# Designing a minibinder for obscurin-like protein 1

The target is an immunoglobulin-like domain of human obscurin-like protein 1.

Target sequence: PRLRFTRPLQDVEGREHGIAVLECKVPNSRIPTAWFREDQRLLPCRKYEQIEEGTVRRLIIHRLKADDDGIYLCEMRGRVRTVANVT

Starting binder, 73 residues: DRTFTIELDARGVKTEADLRRFYRKLVREFDLKSKKNKRQLARLVKLAWRIAKKTGEDEVVMQFTLPDDDDDN

Predicted structure:
């Protein structure tokens, strides 16, 4: 059976100079995840803070600007993804 | 909000015409009504196809949520 997110991402709205918080849940705390903007991998950095807490997987996008508008996704174990807009 | 899953089989989606057919099938299957939700699905279907081409995966699976036509949970 295919893995599924127990809670997929939901769209978020942010304000310029603020933050956006994307959050999803995986079925098991040991499942590795990766974050992408569209099809480009996001590495952890000050702009893209990536947090794992139990089954929660969270991406915090700091210092929002118009260029940050777009589709972001979380990929679970390289095969299943959940996606949402940041606007 | 309703949760949906795209399952794009790259072996059967080779051309833009294939992709449009797949998109229309999903609009019908998901019973999408609003123009905004249809536009979002189109963007996600295109993204799934780009991912399939970039990664070489036979199938791309995406879970996502769309607001209801009446977005009052």
């Amino acid at each position: 059976p295919r893995l599924r997110f127990t809670r997929p991402l939901q769209d978020v709205e942010g304000r310029e100079h603020g933050i956006a918080v994307l959050e999803c849940k995986v079925p098991n705390s040991r499942i590795p995840t990766a974050w992408f903007r569209e099809d480009q991998r996001l590495l952890p950095c000050r702009k893209y803070e990536q947090i794992e807490e139990g089954t929660v997987r969270r991406l915090i996008i700091h210092r929002l600007k118009a260029d940050d508008d777009g589709i972001y996704l979380c990929e679970m174990r390289g095969r299943v993804r959940t996606v949402a807009n940041v606007t | 909000d309703r949760t949906f899953t795209i399952e794009l089989d790259a072996r059967g989606v080779k051309t833009e015409a294939d992709l449009r057919r797949f998109y229309r099938k999903l609009v019908r299957e998901f019973d999408l009504k609003s123009k905004k939700n249809k536009r979002q699905l189109a963007r996600l279907v295109k993204l799934a196809w780009r991912i399939a081409k970039k990664t070489g995966e036979d199938e791309v699976v995406m879970q996502f949520t769309l607001p209801d036509d009446d977005d009052d949970n």

The target site includes a strand running from Arg79 to Asn85, nearby Ile71 and Leu73, and loops bearing Arg2, Arg4, Pro8, Glu38 and Asp39. All structures and binding outcomes here are computed, and none is measured. Each design makes replacements in the best design so far. Residues belong to the binder unless identified as the target's.

## Q40R + L47A + V61T + M62E

In helix 2, Gln40 hydrogen-bonds to target Asn85 and Leu47 touches target Glu38. In strand 2, Val61 meets target Arg2 and Arg81, and Met62 target Val83. What does replacing them do?

Prediction: Predicted binding is weaker. Arg40 gains salt bridges to target Asp11 and Glu13, but Thr61 loses the backbone hydrogen bond to target Arg81. Glu62 puts a charge against nonpolar target Val83, probably a poor match.

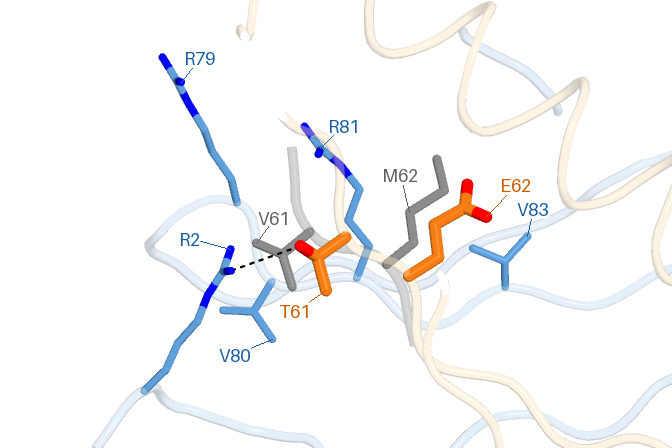
V61T + M62E near target Arg2, Arg81 and Val83, with old side chains gray, new ones orange and target residues blue. These views use one predicted model apiece and draw its polar contacts as dashes; the text follows the consensus of the predictions, so the two can differ.

## Q40R + E57L + V61T

Loop residue Glu57 forms salt bridges with target Arg79 and Arg81. What if it changes along with Gln40 and Val61?

Prediction: Predicted affinity is much lower. Arg40 pairs with target Asp11, but Leu57 only grazes target Arg81. Losing the acid beside two arginines plausibly contributes.

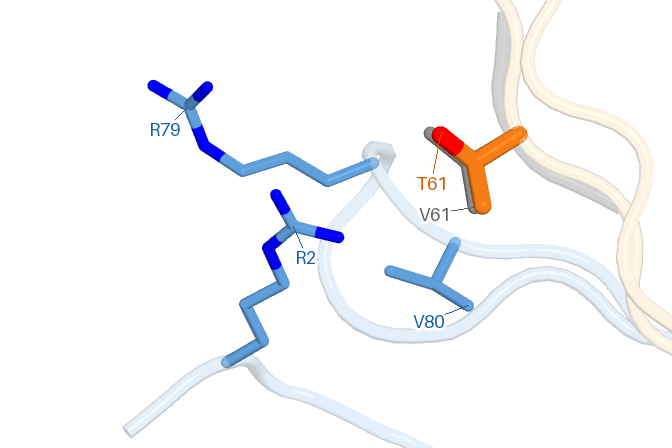
V61T beside target Arg2, Arg79 and Val80.

## E7R + E57K + V61T

Glu7, in strand 1, pairs with target Arg2, and Glu57 with target Arg79 and Arg81. How does reversing both charges fare alongside V61T?

Prediction: The design has weaker predicted binding. Arg7 lies against target Arg2, and Lys57 makes no salt bridge. This basic patch likely disfavors added positive charge.

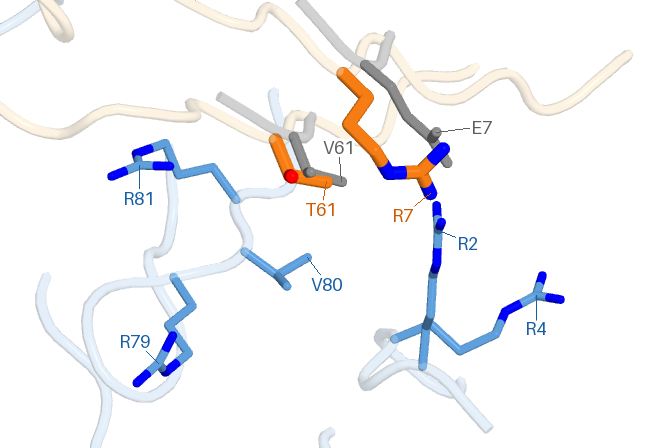
V61T + E7R with target Arg2, Arg4 and Arg81.

## Q40R + V60L + M62F

Gln40 bonds to target Asn85, while in strand 2 Val60 skims target Arg81 and Met62 rests on target Val83. What comes of larger side chains?

Prediction: Predicted affinity is about the same, so the starting design stays. Arg40 pairs with target Asp11, and Leu60 and Phe62 both reach target Arg81, which Ile51 no longer contacts. Gains and losses may cancel.

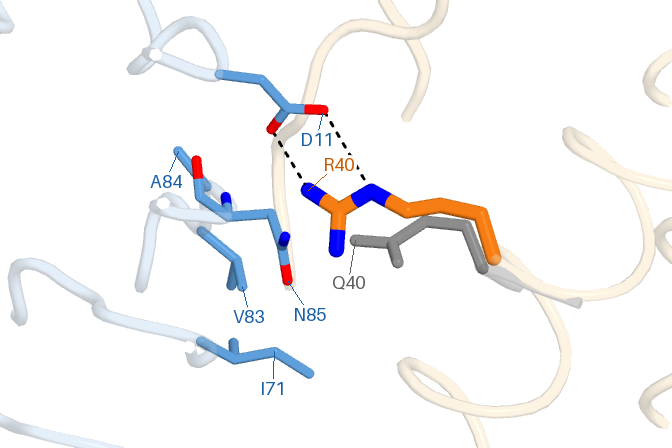
Q40R near target Asp11 and Asn85.

## E57K + V60L + V61T

Glu57, Val60 and Val61 all border target Arg81, through a salt bridge, a light touch and a backbone bond respectively. What happens when all three change?

Prediction: Predicted binding is far weaker. Leu60 settles against target Arg81 and Thr61 against target Val80, apparently too little to offset the lost salt bridges of Glu57.

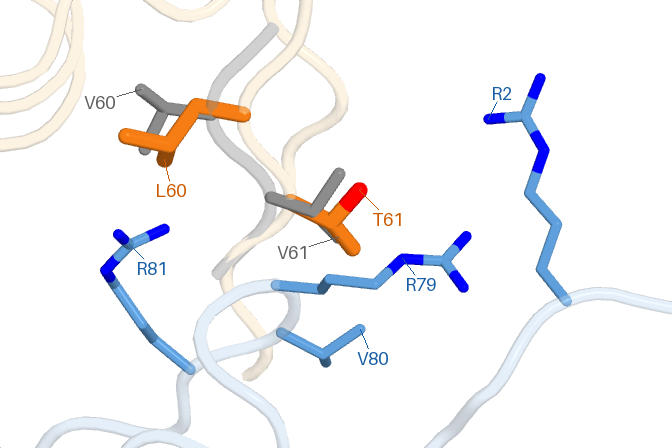
V61T + V60L beside target Val80 and Arg81.

## Q40S + R50E + E57H + M62D

Arg50, in helix 2, forms salt bridges with target Glu38 and Asp39. What follows from replacing it together with Gln40, Glu57 and Met62, partners of target Asn85, Arg81 and Val83?

Prediction: Much lower affinity is predicted, and the binder cannot be placed reliably. Glu50 could repel the target's acidic loop, and Asp62 would suit a nonpolar surface poorly.

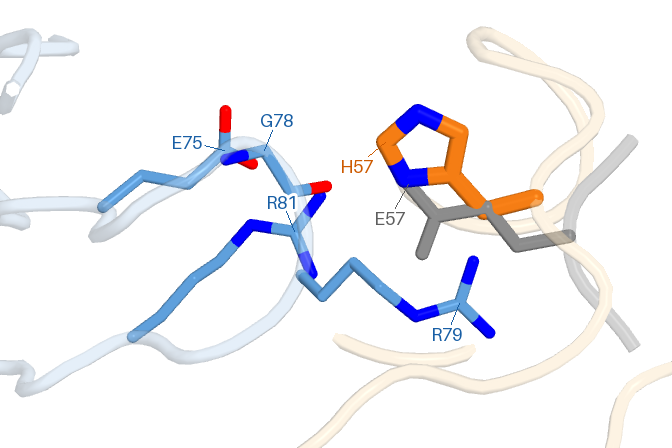
E57H with target Glu75, Arg79 and Arg81.

## R43Y + K54S + V61I + M62E

Helix 2 sets Arg43 against target Ile71 and Lys54 against target Asp39, while Val61 and Met62 line the target strand. How does this combination do?

Prediction: Binding is predicted to be far weaker, with no dependable arrangement of the complex. Shortening Lys54 and bringing an acid toward target Val83 are possible causes.

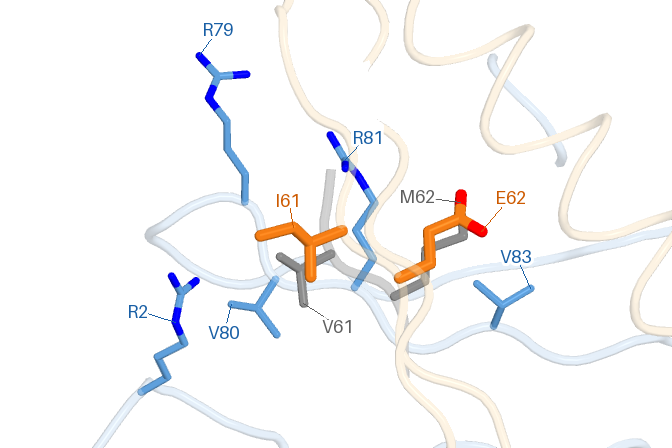
V61I + M62E near target Arg2, Arg81 and Val83.

## R28L + I51E + V61T

Arg28, in helix 1, has no lasting target contact. Ile51, in helix 2, leans on target Arg81, whose backbone bonds to Val61. What is the effect of replacing the three?

Prediction: Predicted affinity is sharply lower, and the binder's placement is uncertain. Glutamate might seem a natural partner for arginine, but isoleucine may supply nonpolar packing that an acid cannot.

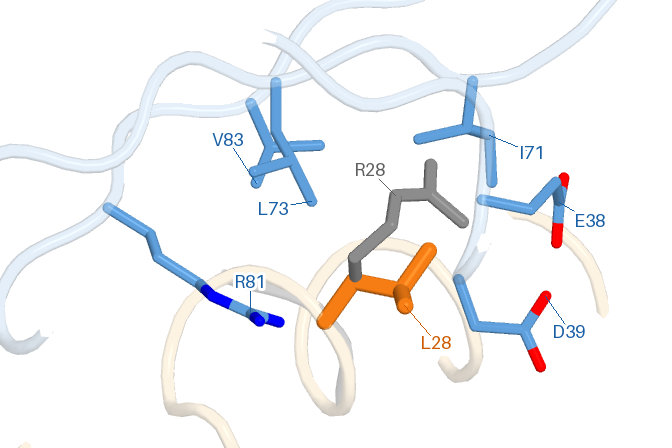
R28L, with the earlier binder superimposed on the new pose, and target Glu38, Ile71 and Arg81.

## V13I + L47A + V61T

Loop residue Val13 is off the interface, Leu47 touches target Glu38, and Val61 contacts target Arg2 and Arg81. What do these uncharged replacements bring?

Prediction: They give much weaker predicted binding. Ala47 loses touch with the target, and Thr61 loses its backbone bond. Reduced packing may loosen both helix and strand.

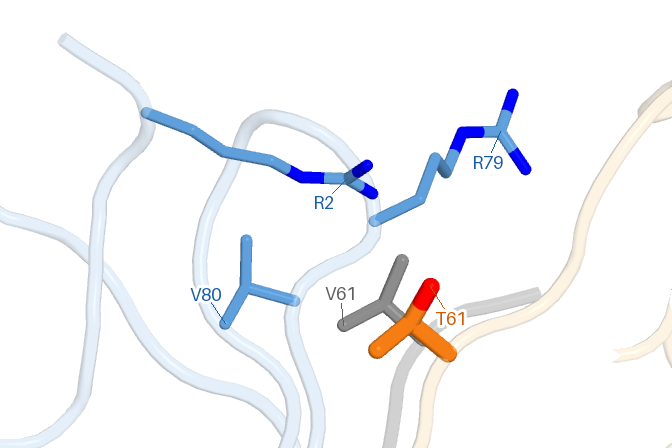
V61T with target Arg2, Arg79 and Val80.

## E7D + K54R + Q63L

Glu7 pairs with target Arg2, and Lys54 contacts target Asp39. Gln63, in strand 2, lies against target Arg4, Phe5 and Thr82 and hydrogen-bonds to that phenylalanine's backbone. How do the replacements compare?

Prediction: Predicted affinity is far lower. Arg54 keeps the old contacts, but the shorter Asp7 loses its salt bridge. Leu63 retains strand pairing yet lets go of target Arg4 and Phe5, probably because its side chain cannot hydrogen-bond.

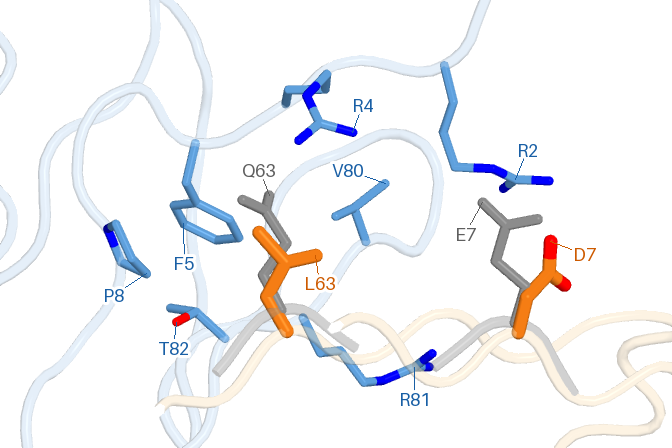
Q63L + E7D near target Arg2, Arg4, Phe5 and Thr82.

## S34A + Q40N + M62F

Ser34 sits in a loop without a target partner, Gln40 bonds to target Asn85, and Met62 touches target Val83. Where does this design land?

Prediction: Predicted binding is stronger, making this the best design so far. Phe62 spans target Arg81 and Val83, Leu47 reaches target Ile71, and Asn40 only brushes target Asn85. The broad aromatic ring plausibly helps, although M62F brought no net gain with Q40R + V60L.

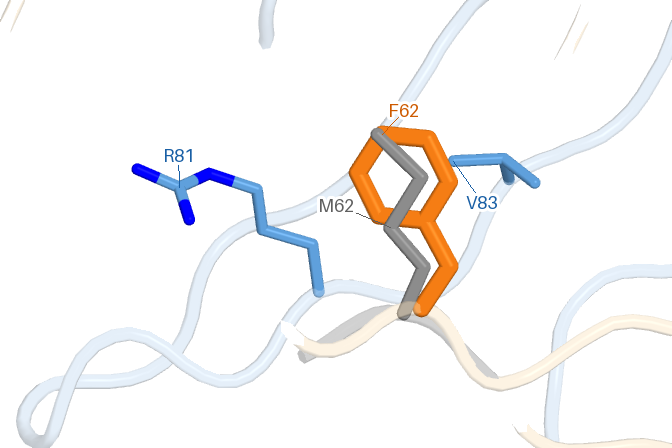
M62F beside target Arg81 and Val83.

## E7W + R50H + E57Y + V61Y

Glu7 now only grazes target Arg2, which Val61 rests against. Arg50 pairs with the target's acidic loop, and Glu57 with target Arg81. What do rings at all four positions do?

Prediction: Affinity is predicted to be much lower, and no trustworthy pose emerges. Lost charge pairing and crowding are both possible explanations.

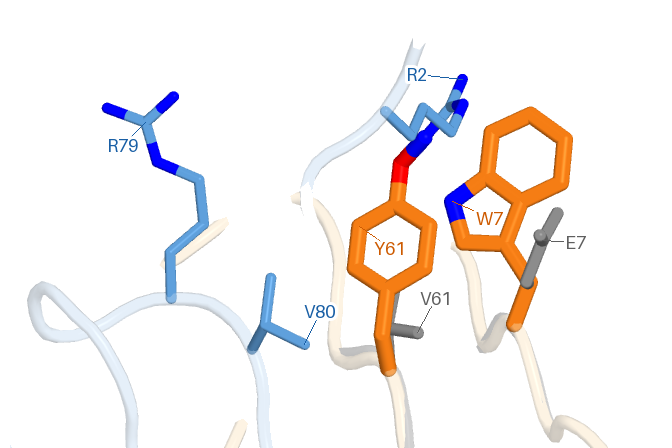
V61Y + E7W with target Arg2, Arg79 and Val80.

## E57L + V60L + V61T

Around target Arg81, Glu57 makes a salt bridge, Val60 a faint contact and Val61 a backbone bond. How does replacing them turn out with Phe62 present?

Prediction: The result is far weaker predicted binding. Thr61 keeps the backbone bond, but neither leucine packs firmly, and Arg43 and Leu44 leave target Ile71. The missing acid again seems a likely contributor.

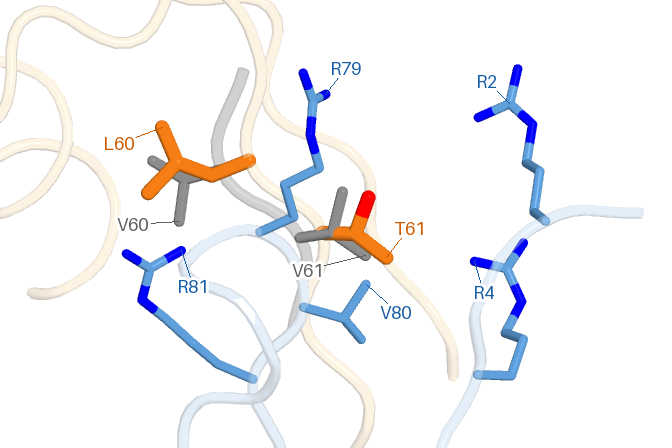
V61T + V60L near target Arg2, Val80 and Arg81.

## N40L + R43L + F62R

Asn40 brushes target Asn85, Arg43 contacts target Ile71 and Asn85, and Phe62 covers target Arg81 and Val83. What if the helix gains leucines and the strand an arginine?

Prediction: Predicted binding is much weaker, leaving the docking uncertain. Arg62 could repel target Arg81, and a leucine side chain at 43 offers no hydrogen bond.

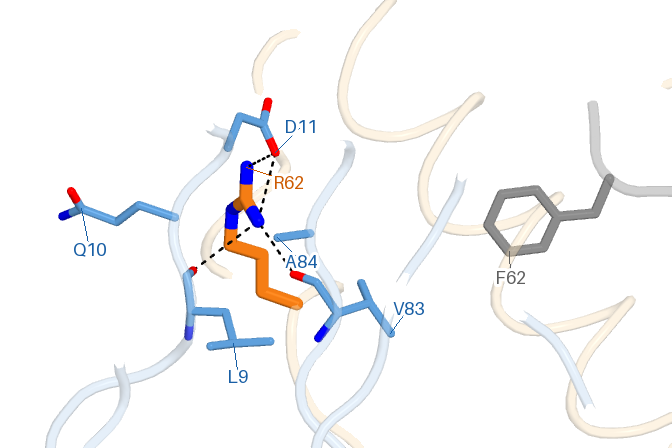
F62R, with the earlier binder overlaid on the new pose, and target Gln10, Asp11 and Val83.

## T5V + V61I + T65V

Thr5, in strand 1, has no regular target partner. In strand 2, Val61 touches target Arg2 and Thr65 skims the target loop from Pro8 to Asp11. What does more hydrocarbon do here?

Prediction: Predicted affinity is higher, and all three replacements carry forward. Val65 packs against target Pro8 and Gln10, Ile61 preserves the earlier contacts, and Val5 grazes target Arg4. These beta-branched residues suit strands and may improve nonpolar packing, though their shares cannot be separated.

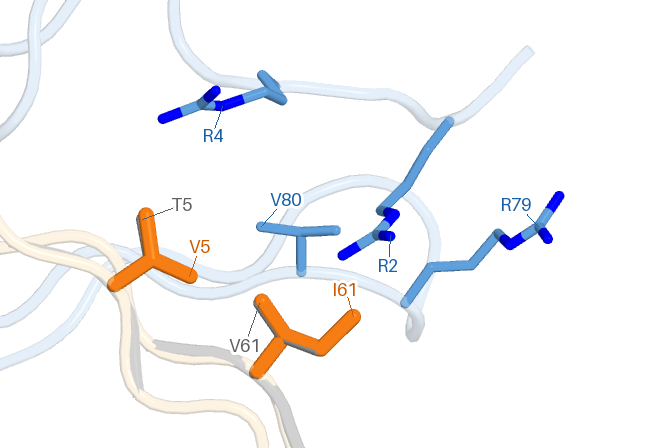
V61I + T5V beside target Arg2, Arg4 and Val80.

## D31G + N40Q + E57L + Q63E

Loop residue Asp31 is off the interface, Asn40 lightly touches target Asp11 and Asn85, Glu57 pairs with target Arg81, and Gln63 meets target Arg4 and Phe5. What comes of redistributing the acids?

Prediction: Predicted binding is slightly weaker. Glu63 forms salt bridges with target Arg2 and Arg4, and Gln40 bonds to target Asn85. These gains may partly offset contacts lost at positions 43, 57 and 64.

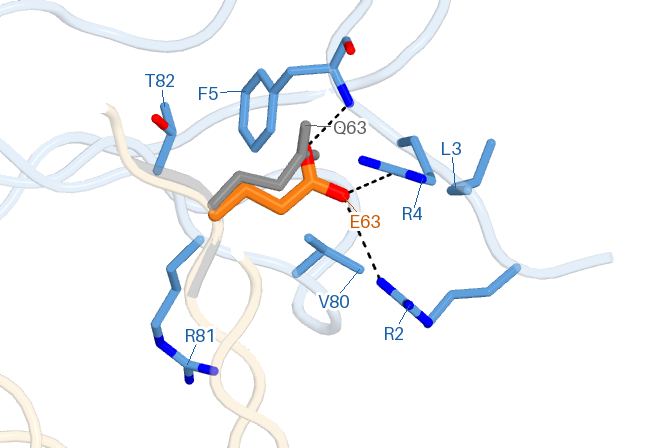
Q63E with target Arg2, Arg4 and Phe5.

## L44M + R50H + F62E

Leu44, in helix 2, sits on target Ile71 and Val83, Arg50 pairs with target Glu38 and Asp39, and Phe62 covers target Arg81 and Val83. How does the interface respond?

Prediction: Far lower affinity is predicted. Met44 loses target Ile71, His50 trades the salt bridges for a hydrogen bond to target Asp39, and Glu62 touches only target Val83. Both packing and charge matching probably suffer.

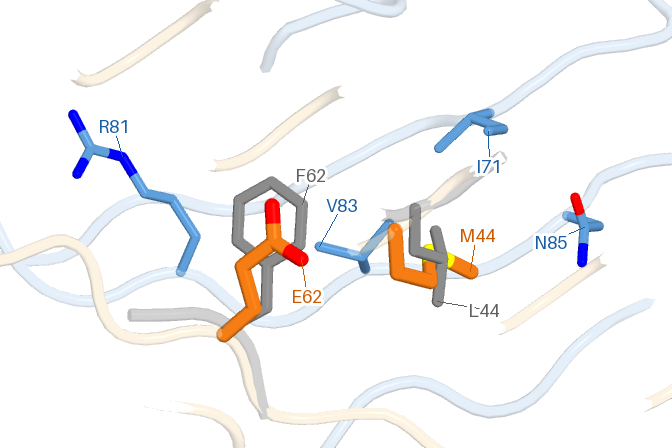
L44M + F62E near target Ile71, Arg81 and Val83.

## G12S + V27M + I51L + E57K

Gly12, in a loop, and Val27, in helix 1, lack stable target contacts, whereas Ile51 and Glu57 both engage target Arg81. What does this set do?

Prediction: Predicted binding is weaker. Leu51 keeps its contact and adds target Asp39, while Lys57 bonds to the backbone of target Gly78. That bond seems a poor substitute for the salt bridge.

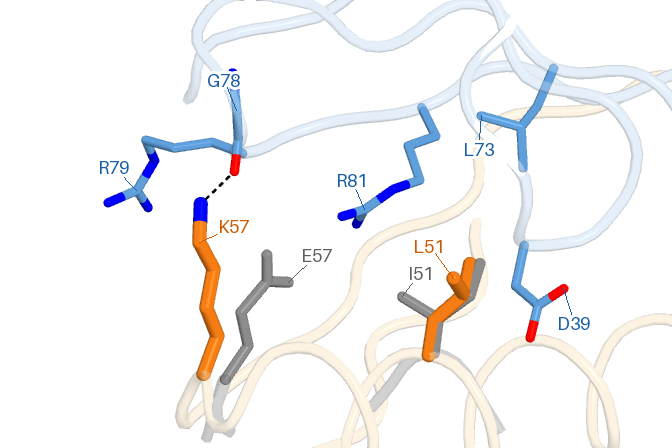
I51L + E57K with target Asp39, Gly78 and Arg81.

## I6L + G12E + Y23H + D72L

Ile6 in strand 1, Tyr23 in helix 1, and loop residues Gly12 and Asp72 make no sustained contact with the target. What happens when they change?

Prediction: Predicted affinity is slightly higher, and the replacements are kept. None of the new residues engages the target, so contacts do not explain the gain.

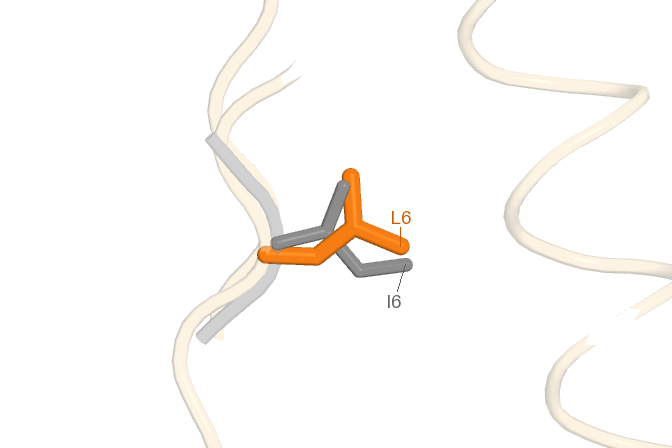
I6L, with no target residue near enough to draw.

## The resulting binder

The best design overall combines S34A + Q40N + M62F, T5V + V61I + T65V and I6L + G12E + Y23H + D72L. Its predicted binding is far stronger than the starting design's, and its interface is modelled with confidence.

Final sequence: DRTFVLELDAREVKTEADLRRFHRKLVREFDLKAKKNKRNLARLVKLAWRIAKKTGEDEVIFQFVLPDDDDLN

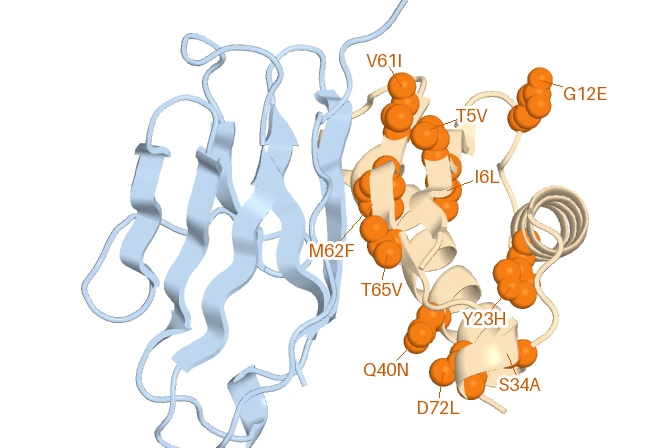
The final complex, with the target pale blue, the binder pale orange and side chains that differ from the start as orange spheres.

## What this target wants

The predictions favor a binder strand that pairs with the backbone of target Arg81 and Val83 through positions 61 and 63. Its preferred side chains are mostly nonpolar: isoleucine or valine at 61, phenylalanine at 62, the unchanged Phe64, and valine at 65. Position 63 appears to need a polar group that bonds to the backbone of target Phe5, as glutamine and glutamate do.

Around that strand, they favor complementary charges: Glu7 and Glu59 for target Arg2, Glu57 for target Arg81, and Arg50 and Lys54 for the target's acidic loop. Helix residues Arg43, Leu44 and Leu47 cover target Ile71, while Ile51 rests on target Arg81.

The predictions disfavor a charge at 62, threonine at 61, alanine at 47, and the loss of Arg50 or Glu57. Every design with one of these has weaker predicted binding, though each replacement comes with others, so its individual cost remains an inference.